The target was a bacterial transcriptional regulator of the Rrf2 family. The site was a largely hydrophobic surface, formed by its N-terminal segment and C-terminal helices and bordered by charged residues. The starting design was a 70-residue helical minibinder.

Target sequence: MPVIFSRAGEYAIRGLIEMARHPEQKNWKIQDLAERTNAPAPYLAKTFQTLVRSQMLNSIKGRGGGFSFAVPSKNISLMDIVNIIDVPRLSRSCALGCPECDNSNECPIHEKWGPIRDMIIHTLSKPLDEFTH

Starting binder: GYIELIEEIFELAEEIYKKSESGSIEAQLALIEVADFLIYLSENPEKLSEEDIIERLKEMKKFLEEMLKN

Co-folded model of the target and the binder:
Amino acid sequence: MPVIFSRAGEYAIRGLIEMARHPEQKNWKIQDLAERTNAPAPYLAKTFQTLVRSQMLNSIKGRGGGFSFAVPSKNISLMDIVNIIDVPRLSRSCALGCPECDNSNECPIHEKWGPIRDMIIHTLSKPLDEFTH
Amino acid sequence: GYIELIEEIFELAEEIYKKSESGSIEAQLALIEVADFLIYLSENPEKLSEEDIIERLKEMKKFLEEMLKN
């Protein structure tokens, strides 16, 4: 079971980063994004519909339709995407600082986990625009 | 002991994190995949033999070392 995000979540993140790399293009078709990111179009379509329901994206109907950001990409973090697409276990995991696990000390990574957890949380807190280069 | 391998992986991850300040998504996803395995191991300590754990950690270490070259 993935702890942080699913494969569908990963594809969505890569698609959104690709959109943020090209601010000159506002409207994106799933097929074009799937080709650019080497991602399965059905996974992108499913996750993008979820992002539309959560108001992160707009869906544009008709010929020339597709998807666009409803919220500026500079205001979207990876954590925002994960929270919409996948229910994160990161804060609930024993290895990620759950108080009940501190009493066990049976985890082989327990003593070393704190810095890794902090790096992951810092990465997830970055806006999409930091990943466009 | 695989604890030493885990320590080496943490050192490699720390170096990749510091060098990936430019925002490479590939480097950040690799660190997240390392975290996924370590969390799985902590929650399922008897699902894998010590030999299986060592093999997986060596593969992860090799992958992280290759990322540092790039």
């Amino acid at each position: 079971m993935p702890v942080i995000f699913s494969r569908a979540g990963e594809y969505a993140i890569r698609g959104l980063i690709e959109m943020a790399r090209h601010p000159e293009q506002k409207n994106w078709k799933i097929q074009d994004l799937a080709e650019r990111t080497n991602a399965p179009a059905p996974y992108l379509a499913k996750t993008f519909q979820t992002l539309v329901r959560s108001q992160m994206l707009n869906s544009i109907k008709g010929r020339g339709g597709g998807f666009s950001f409803a919220v500026p990409s500079k205001n979207i973090s990876l954590m925002d995407i994960v929270n919409i697409i996948d229910v994160p276990r990161l804060s609930r995991s024993c290895a990620l600082g759950c108080p009940e696990c501190d009493n066990s000390n049976e985890c082989p990574i327990h003593e070393k986990w704190g810095p890794i957890r902090d790096m992951i949380i810092h990465t997830l807190s970055k806006p999409l625009d930091e990943f466009t280069h | 002991g695989y604890i030493e391998l885990i320590e080496e992986i943490f050192e490699l991850a720390e170096e990749i994190y510091k060098k990936s300040e430019s925002g490479s998504i590939e480097a950040q996803l690799a660190l997240i995949e390392v975290a996924d395995f370590l969390i799985y191991l902590s929650e399922n300590p008897e699902k894998l033999s010590e030999e299986d754990i060592i093999e997986r950690l060596k593969e992860m270490k090799k992958f992280l070392e290759e990322m540092l070259k790039n």

Every structure and binding outcome here was computed, and none was measured. All substitutions were in the binder, and each mutant was built on and compared with the running best.

At the start, the binder's first helix lay along target Ile109, Lys112, Ile116, Met119 and His122. Its second helix covered target Val3, Ile4, Phe5 and Trp113, and placed Glu26 in a salt bridge with target Arg14.

Q28F/S42M was a better predicted binder and became the running best. In helix 2, Gln28 had hydrogen-bonded to target Thr123, whereas Phe28 settled among target Phe5, Leu78, Ile120, Thr123 and Leu124. Met42 reached target Ile109 and Trp113, where serine had hardly engaged the target. Burying more nonpolar surface probably outweighed the lost hydrogen bond, though either substitution could have been responsible.

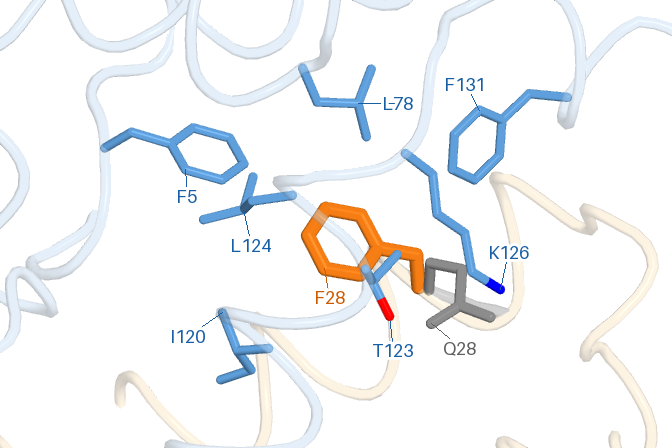
Q28F among target Phe5, Leu78, Ile120, Thr123 and Leu124, with the old side chain gray, the new one orange and target residues blue. Here and below, any dashes link polar atoms that lie close in one sampled model; the description keeps to bonds found in a majority of the models.

F28Y/I39E reduced predicted binding. No reliable bound structure emerged, so the new contacts were unknown. Phe28 had occupied a greasy pocket and Ile39 had rested against target Val3, Ile4 and Trp113, so a hydroxyl or a charge may have been costly to bury.

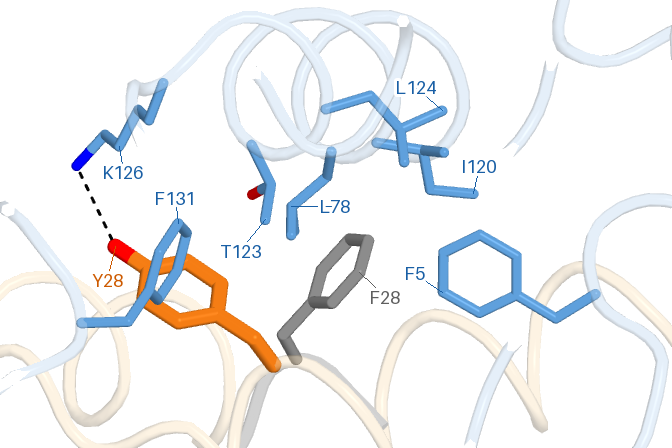
F28Y with target Phe5, Leu78, Ile120, Thr123 and Leu124.

M42V left predicted binding essentially unchanged, and methionine stayed. Valine kept the contact with target Ile109 and traded Trp113 for Cys101, suggesting that a shorter hydrophobic side chain served about as well.

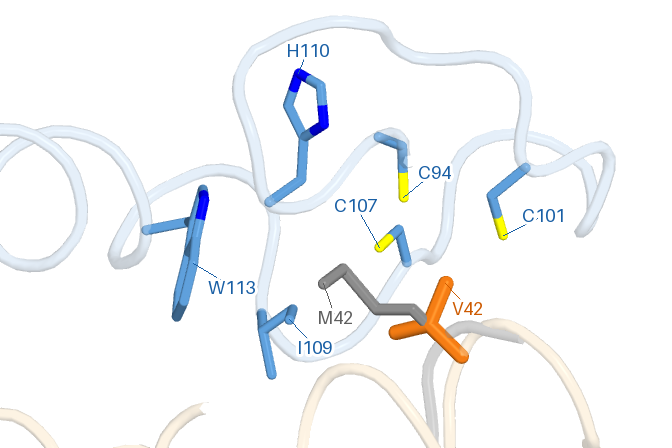
M42V beside target Cys101, Ile109 and Trp113.

L38F was expected to enhance affinity and was carried forward. Leu38, in helix 2, had only grazed target Ile109 in the running best, while phenylalanine lay against both Ile109 and Trp113. The larger ring plausibly filled spare room there. Binder Glu21 also gained a hydrogen bond to target His122.

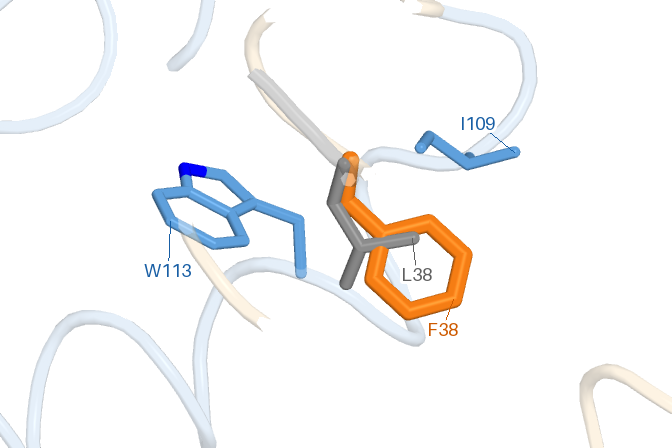
L38F next to target Ile109 and Trp113.

With I32V/P45I, computed binding went up sharply, giving a new running best. Val32 still met target Ile4 and Phe5 but no longer Ile120, while binder Leu31 and Ala35 gained contacts with target Met119 and Ile120, respectively. Ile45 only brushed target Ile109. The smaller valine may have let helix 2 seat better, or removing proline may have steadied that helix's end; the two effects were not separated.

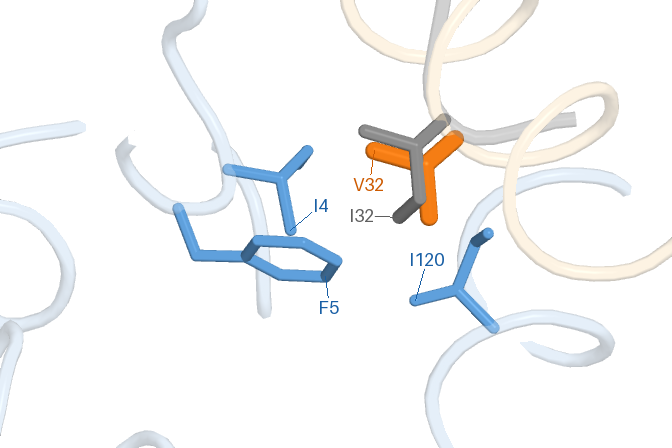
I32V with target Ile4, Phe5 and Ile120.

Y40H/N70Q was a much poorer predicted binder. Unlike tyrosine, His40 touched target Met1 and Val3 and hydrogen-bonded to the Met1 backbone, while terminal position 70 stayed clear of the target. Binder Ala35 lost target Ile120 and Phe38 lost target Lys112, hinting at a shifted helix, but the contacts did not really explain so large a drop.

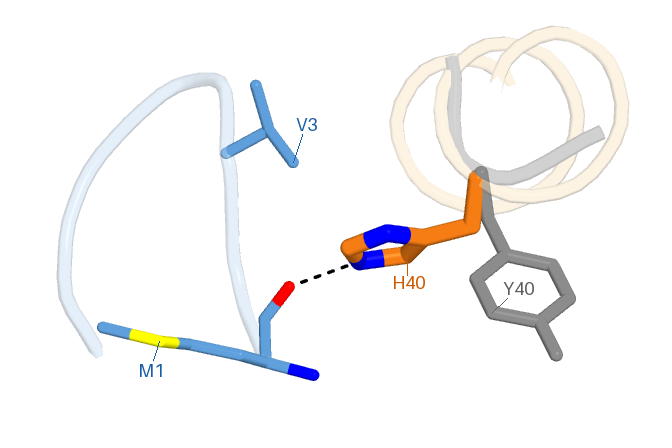
Y40H near target Met1 and Val3.

A13G/Y17L was predicted to destabilize the complex severely. In helix 1, Leu17 retained tyrosine's contact with target Met119 but could not make its hydrogen bond to His122. Gly13 gave up alanine's light touch on Met119, and glycine also tends to weaken helices. Binder Phe10 lost that methionine too, so the helix may have sat less snugly.

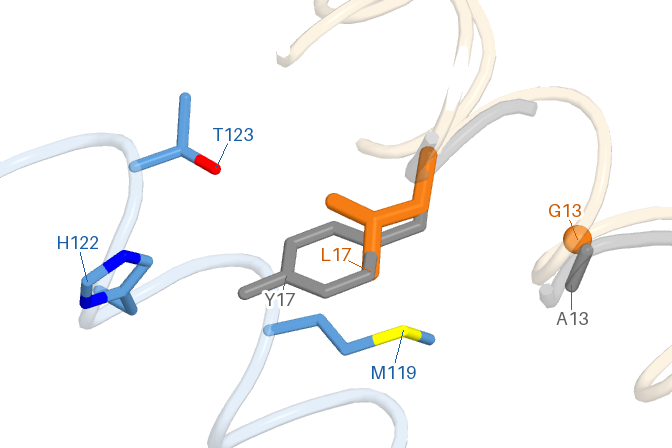
Y17L and A13G with target Met119, His122 and Thr123.

Predicted binding also fell steeply with Y17M/L29Y. Met17 spread over target Pro115, Ile116 and Met119, without the His122 hydrogen bond, and binder Phe10 lost Pro115 and Met119. Tyr29 kept leucine's contacts with target Phe5 and Glu10, adding Arg14 and a hydrogen bond to the Glu10 backbone. Both mutants lacking Tyr17 thus pointed to a role for it, although neither isolated it.

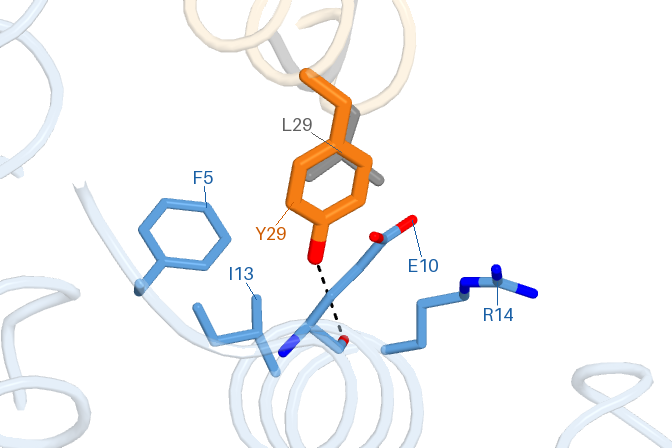
L29Y beside target Phe5, Glu10, Ile13 and Arg14.

I3Y/I6N/A35S/I45T was expected to reduce affinity greatly. Tyr3 touched target Pro108 as isoleucine had, but Asn6 only skimmed Pro108 and Ile109, where Ile6 had packed. Ser35 exchanged alanine's nonpolar contacts with target Ile4, Trp113 and Ile120 for a hydrogen bond to Trp113, and Thr45 made no lasting contact. Polar groups facing hydrophobic surface were a likely cause.

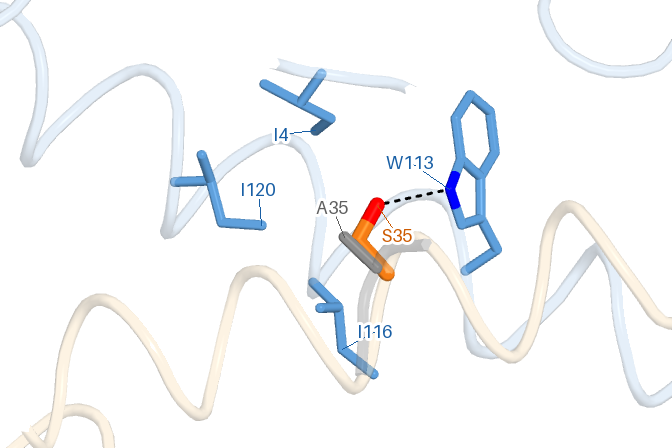
A35S among target Ile4, Trp113, Ile116 and Ile120.

E46K made no appreciable difference to computed binding and was not adopted at this point. Neither side chain held a contact with the target, which probably explained why reversing the charge mattered so little.

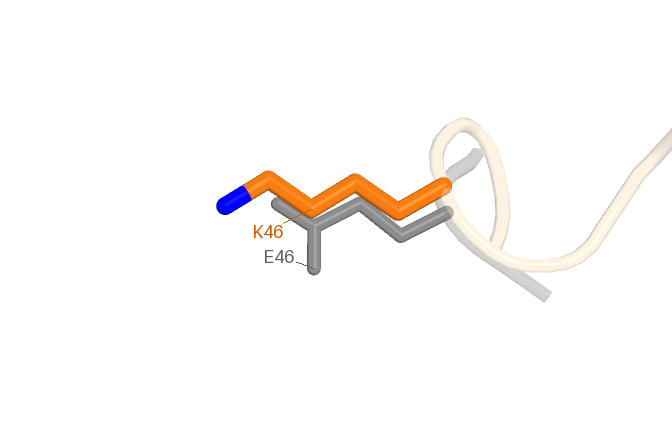
E46K, with no target residue close enough to be drawn.

For S20N/G23R, predicted binding was strongly reduced. Asn20 lost serine's light contact with target Thr123 and Phe131, and Arg23, like glycine, only grazed target Glu130 and Phe131. Binder Phe10 also lost target Pro115 and Met119. Position 23 lay in the loop between helices 1 and 2, so replacing a flexible glycine may have strained the turn.

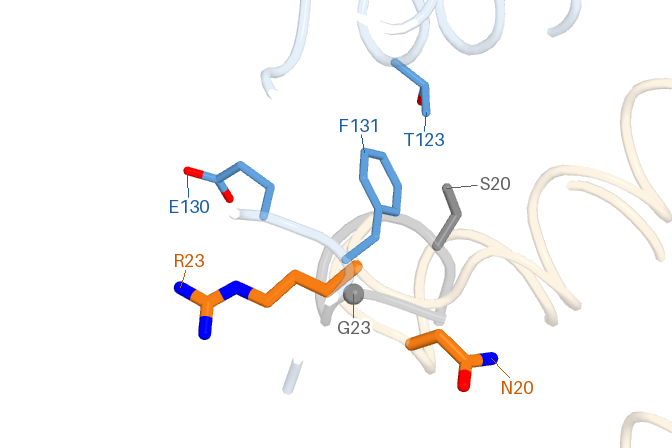
G23R and S20N near target Thr123, Glu130 and Phe131.

F28Y/L29K was a far poorer predicted binder. Tyr28 still reached target Phe5, Thr123 and Leu124, but not Leu78 or Ile120, as though the hydroxyl kept the ring out of the pocket's depths. Lys29 formed a salt bridge with target Glu10 but abandoned leucine's contact with Phe5, and binder Glu26 lost its bridge to target Arg14. The new ion pair apparently could not compensate.

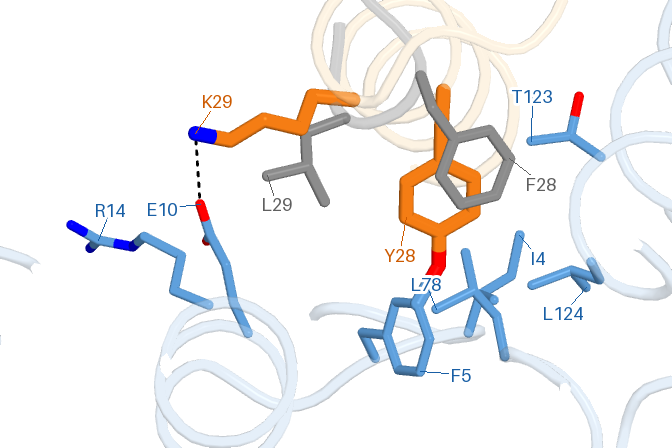
F28Y and L29K with target Phe5, Glu10, Arg14, Leu78, Thr123 and Leu124.

Computed binding held steady with K58Q, which was not kept. This helix 3 position had no persistent target contact as either lysine or glutamine.

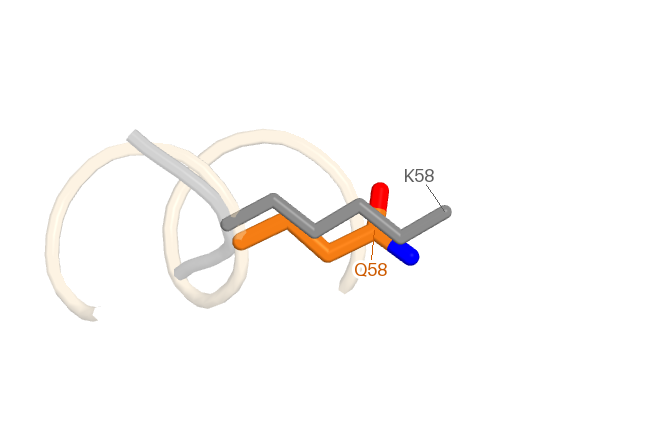
K58Q, with no target residue within drawing range.

L29M/A35G/E46K/M67K improved predicted binding and became the running best. Met29 preserved the contacts with target Phe5 and Glu10 and extended to Ile13. Gly35 touched target Ile4, Trp113 and Ile120 more lightly than alanine had, yet may have allowed a closer approach, since binder Val34 now met target Ile116 and Ser20 hydrogen-bonded to target Thr123. Lys46 and Lys67 made no steady contact, and E46K alone had been neutral. Positions 29 and 35 were therefore the likelier contributors.

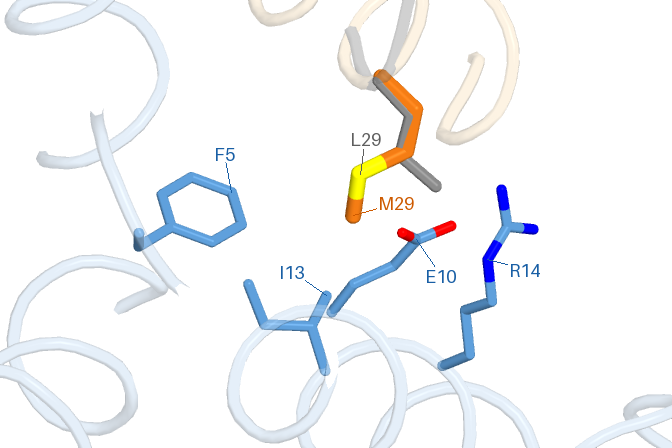
L29M against target Phe5, Glu10, Ile13 and Arg14.

F38Y/E43A was about as good a predicted binder as the running best, which stood. Tyr38 retained target Ile109, Lys112 and Trp113 but lost Ile116. Position 43 remained marginal, brushing target Cys98 instead of Leu96. The site around residue 38 seemed able to accommodate a hydroxyl.

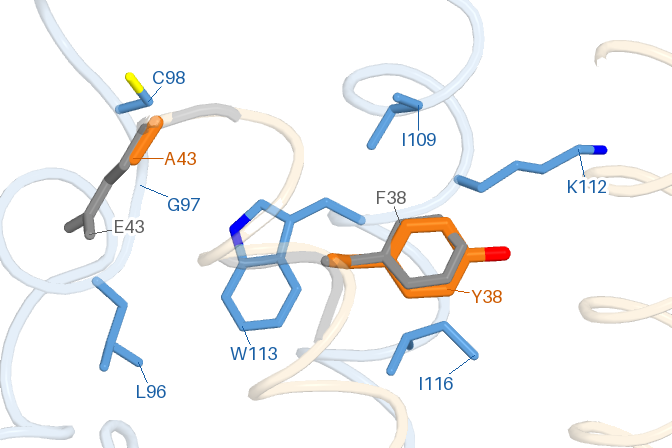
F38Y and E43A with target Leu96, Cys98, Ile109, Lys112, Trp113 and Ile116.

F38W likewise left predicted binding unchanged, so phenylalanine remained. Tryptophan kept the contacts with target Ile109, Lys112, Trp113 and Ile116 and added a hydrogen bond to the Ile109 backbone. An aromatic ring appeared sufficient, with no evident reward for more bulk.

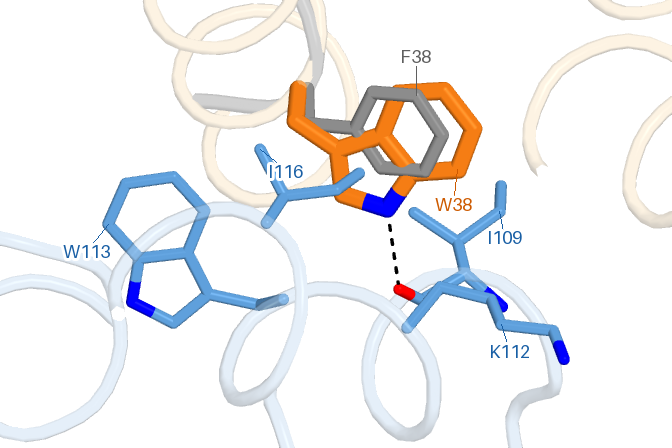
F38W among target Ile109, Lys112, Trp113 and Ile116.

S20E/V32Q sent computed binding far down. Glu20 kept the hydrogen bond to target Thr123 and added a salt bridge to Lys126, while Gln32 put a polar amide against target Ile4 and Phe5, where valine had sat. Binder Tyr17 lost its hydrogen bond to target His122, Ile25 lost target Ile13, and Phe28 lost target Ile120. The longer side chains may have pushed neighboring anchors out of place.

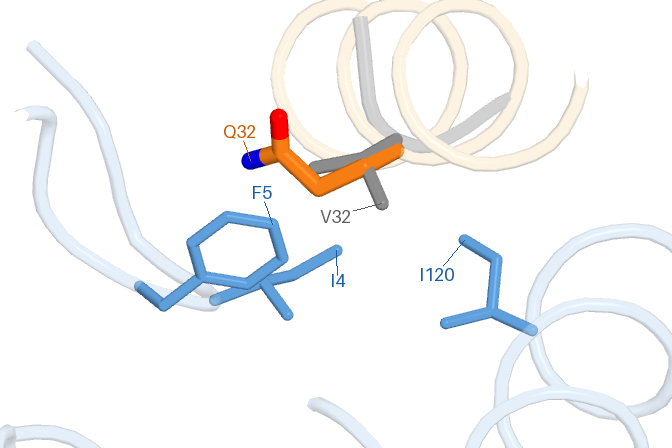
V32Q with target Ile4, Phe5 and Ile120.

E7W was predicted neither to stabilize nor to destabilize the complex, and was dropped. Glu7, in helix 1, had formed a salt bridge with target Lys112, which tryptophan scarcely touched. That bridge therefore seemed dispensable, and its disappearance in several earlier mutants was unlikely to account for their losses.

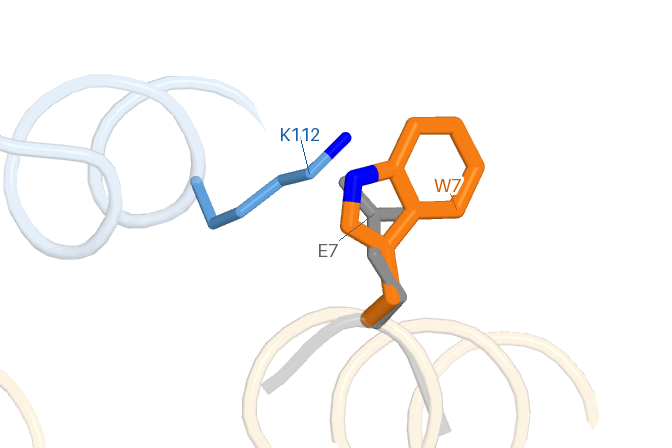
E7W beside target Lys112.

I25T/F38N was expected to reduce affinity. Ile25, at the start of helix 2, had contacted target Ile13, Ile17 and Phe131, but threonine kept only Ile17. Asn38 held on to target Trp113 while losing Ile109, Lys112 and Ile116. Both smaller, polar residues covered less hydrophobic surface, which probably explained the decline.

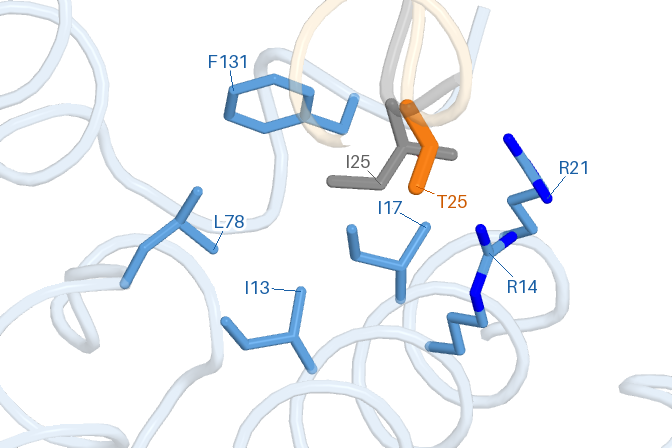
I25T with target Ile13, Ile17 and Phe131.

The best design overall carried Q28F/L29M/I32V/A35G/L38F/S42M/P45I/E46K/M67K. It was a far better predicted binder than the starting design, and its interface was modelled with confidence.

Final binder: GYIELIEEIFELAEEIYKKSESGSIEAFMALVEVGDFFIYLMENIKKLSEEDIIERLKEMKKFLEEKLKN

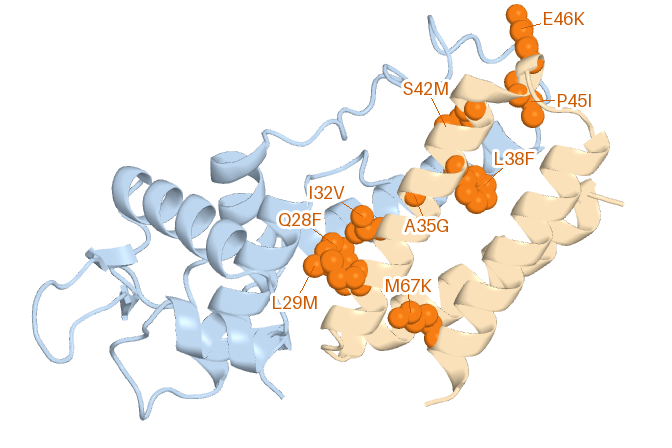
The whole final complex, with the target pale blue, the binder pale orange and side chains that differ from the start as orange spheres.

Taken together, the predictions favored a closely fitted hydrophobic face on binder helix 2. That meant phenylalanine at 28 for the pocket lined by target Phe5, Leu78, Ile120 and Leu124, and an aromatic ring at 38 against target Ile109 and Trp113. Around these, they favored isoleucine at 25 and 39, methionine or leucine at 29, compact valine at 32, glycine or alanine at 35, methionine or valine at 42, and isoleucine rather than proline at 45. In helix 1, the best models retained hydrophobic Ile6 and Phe10, Tyr17 for its hydrogen bond to target His122, and small Ser20, followed by Gly23 in the loop. Binder Glu26 paired with target Arg14 and Asp36 hydrogen-bonded to the target's N-terminal backbone, though neither was varied. Positions 7, 46 and 58 tolerated the changes tried.

The predictions argued against tyrosine at 28, removing Tyr17, and polar or charged residues at binder positions 6, 25, 29, 32, 35, 38 and 39, although all were tested only in combination with other substitutions. A new hydrogen bond or salt bridge was not expected to repay disturbed packing on this target.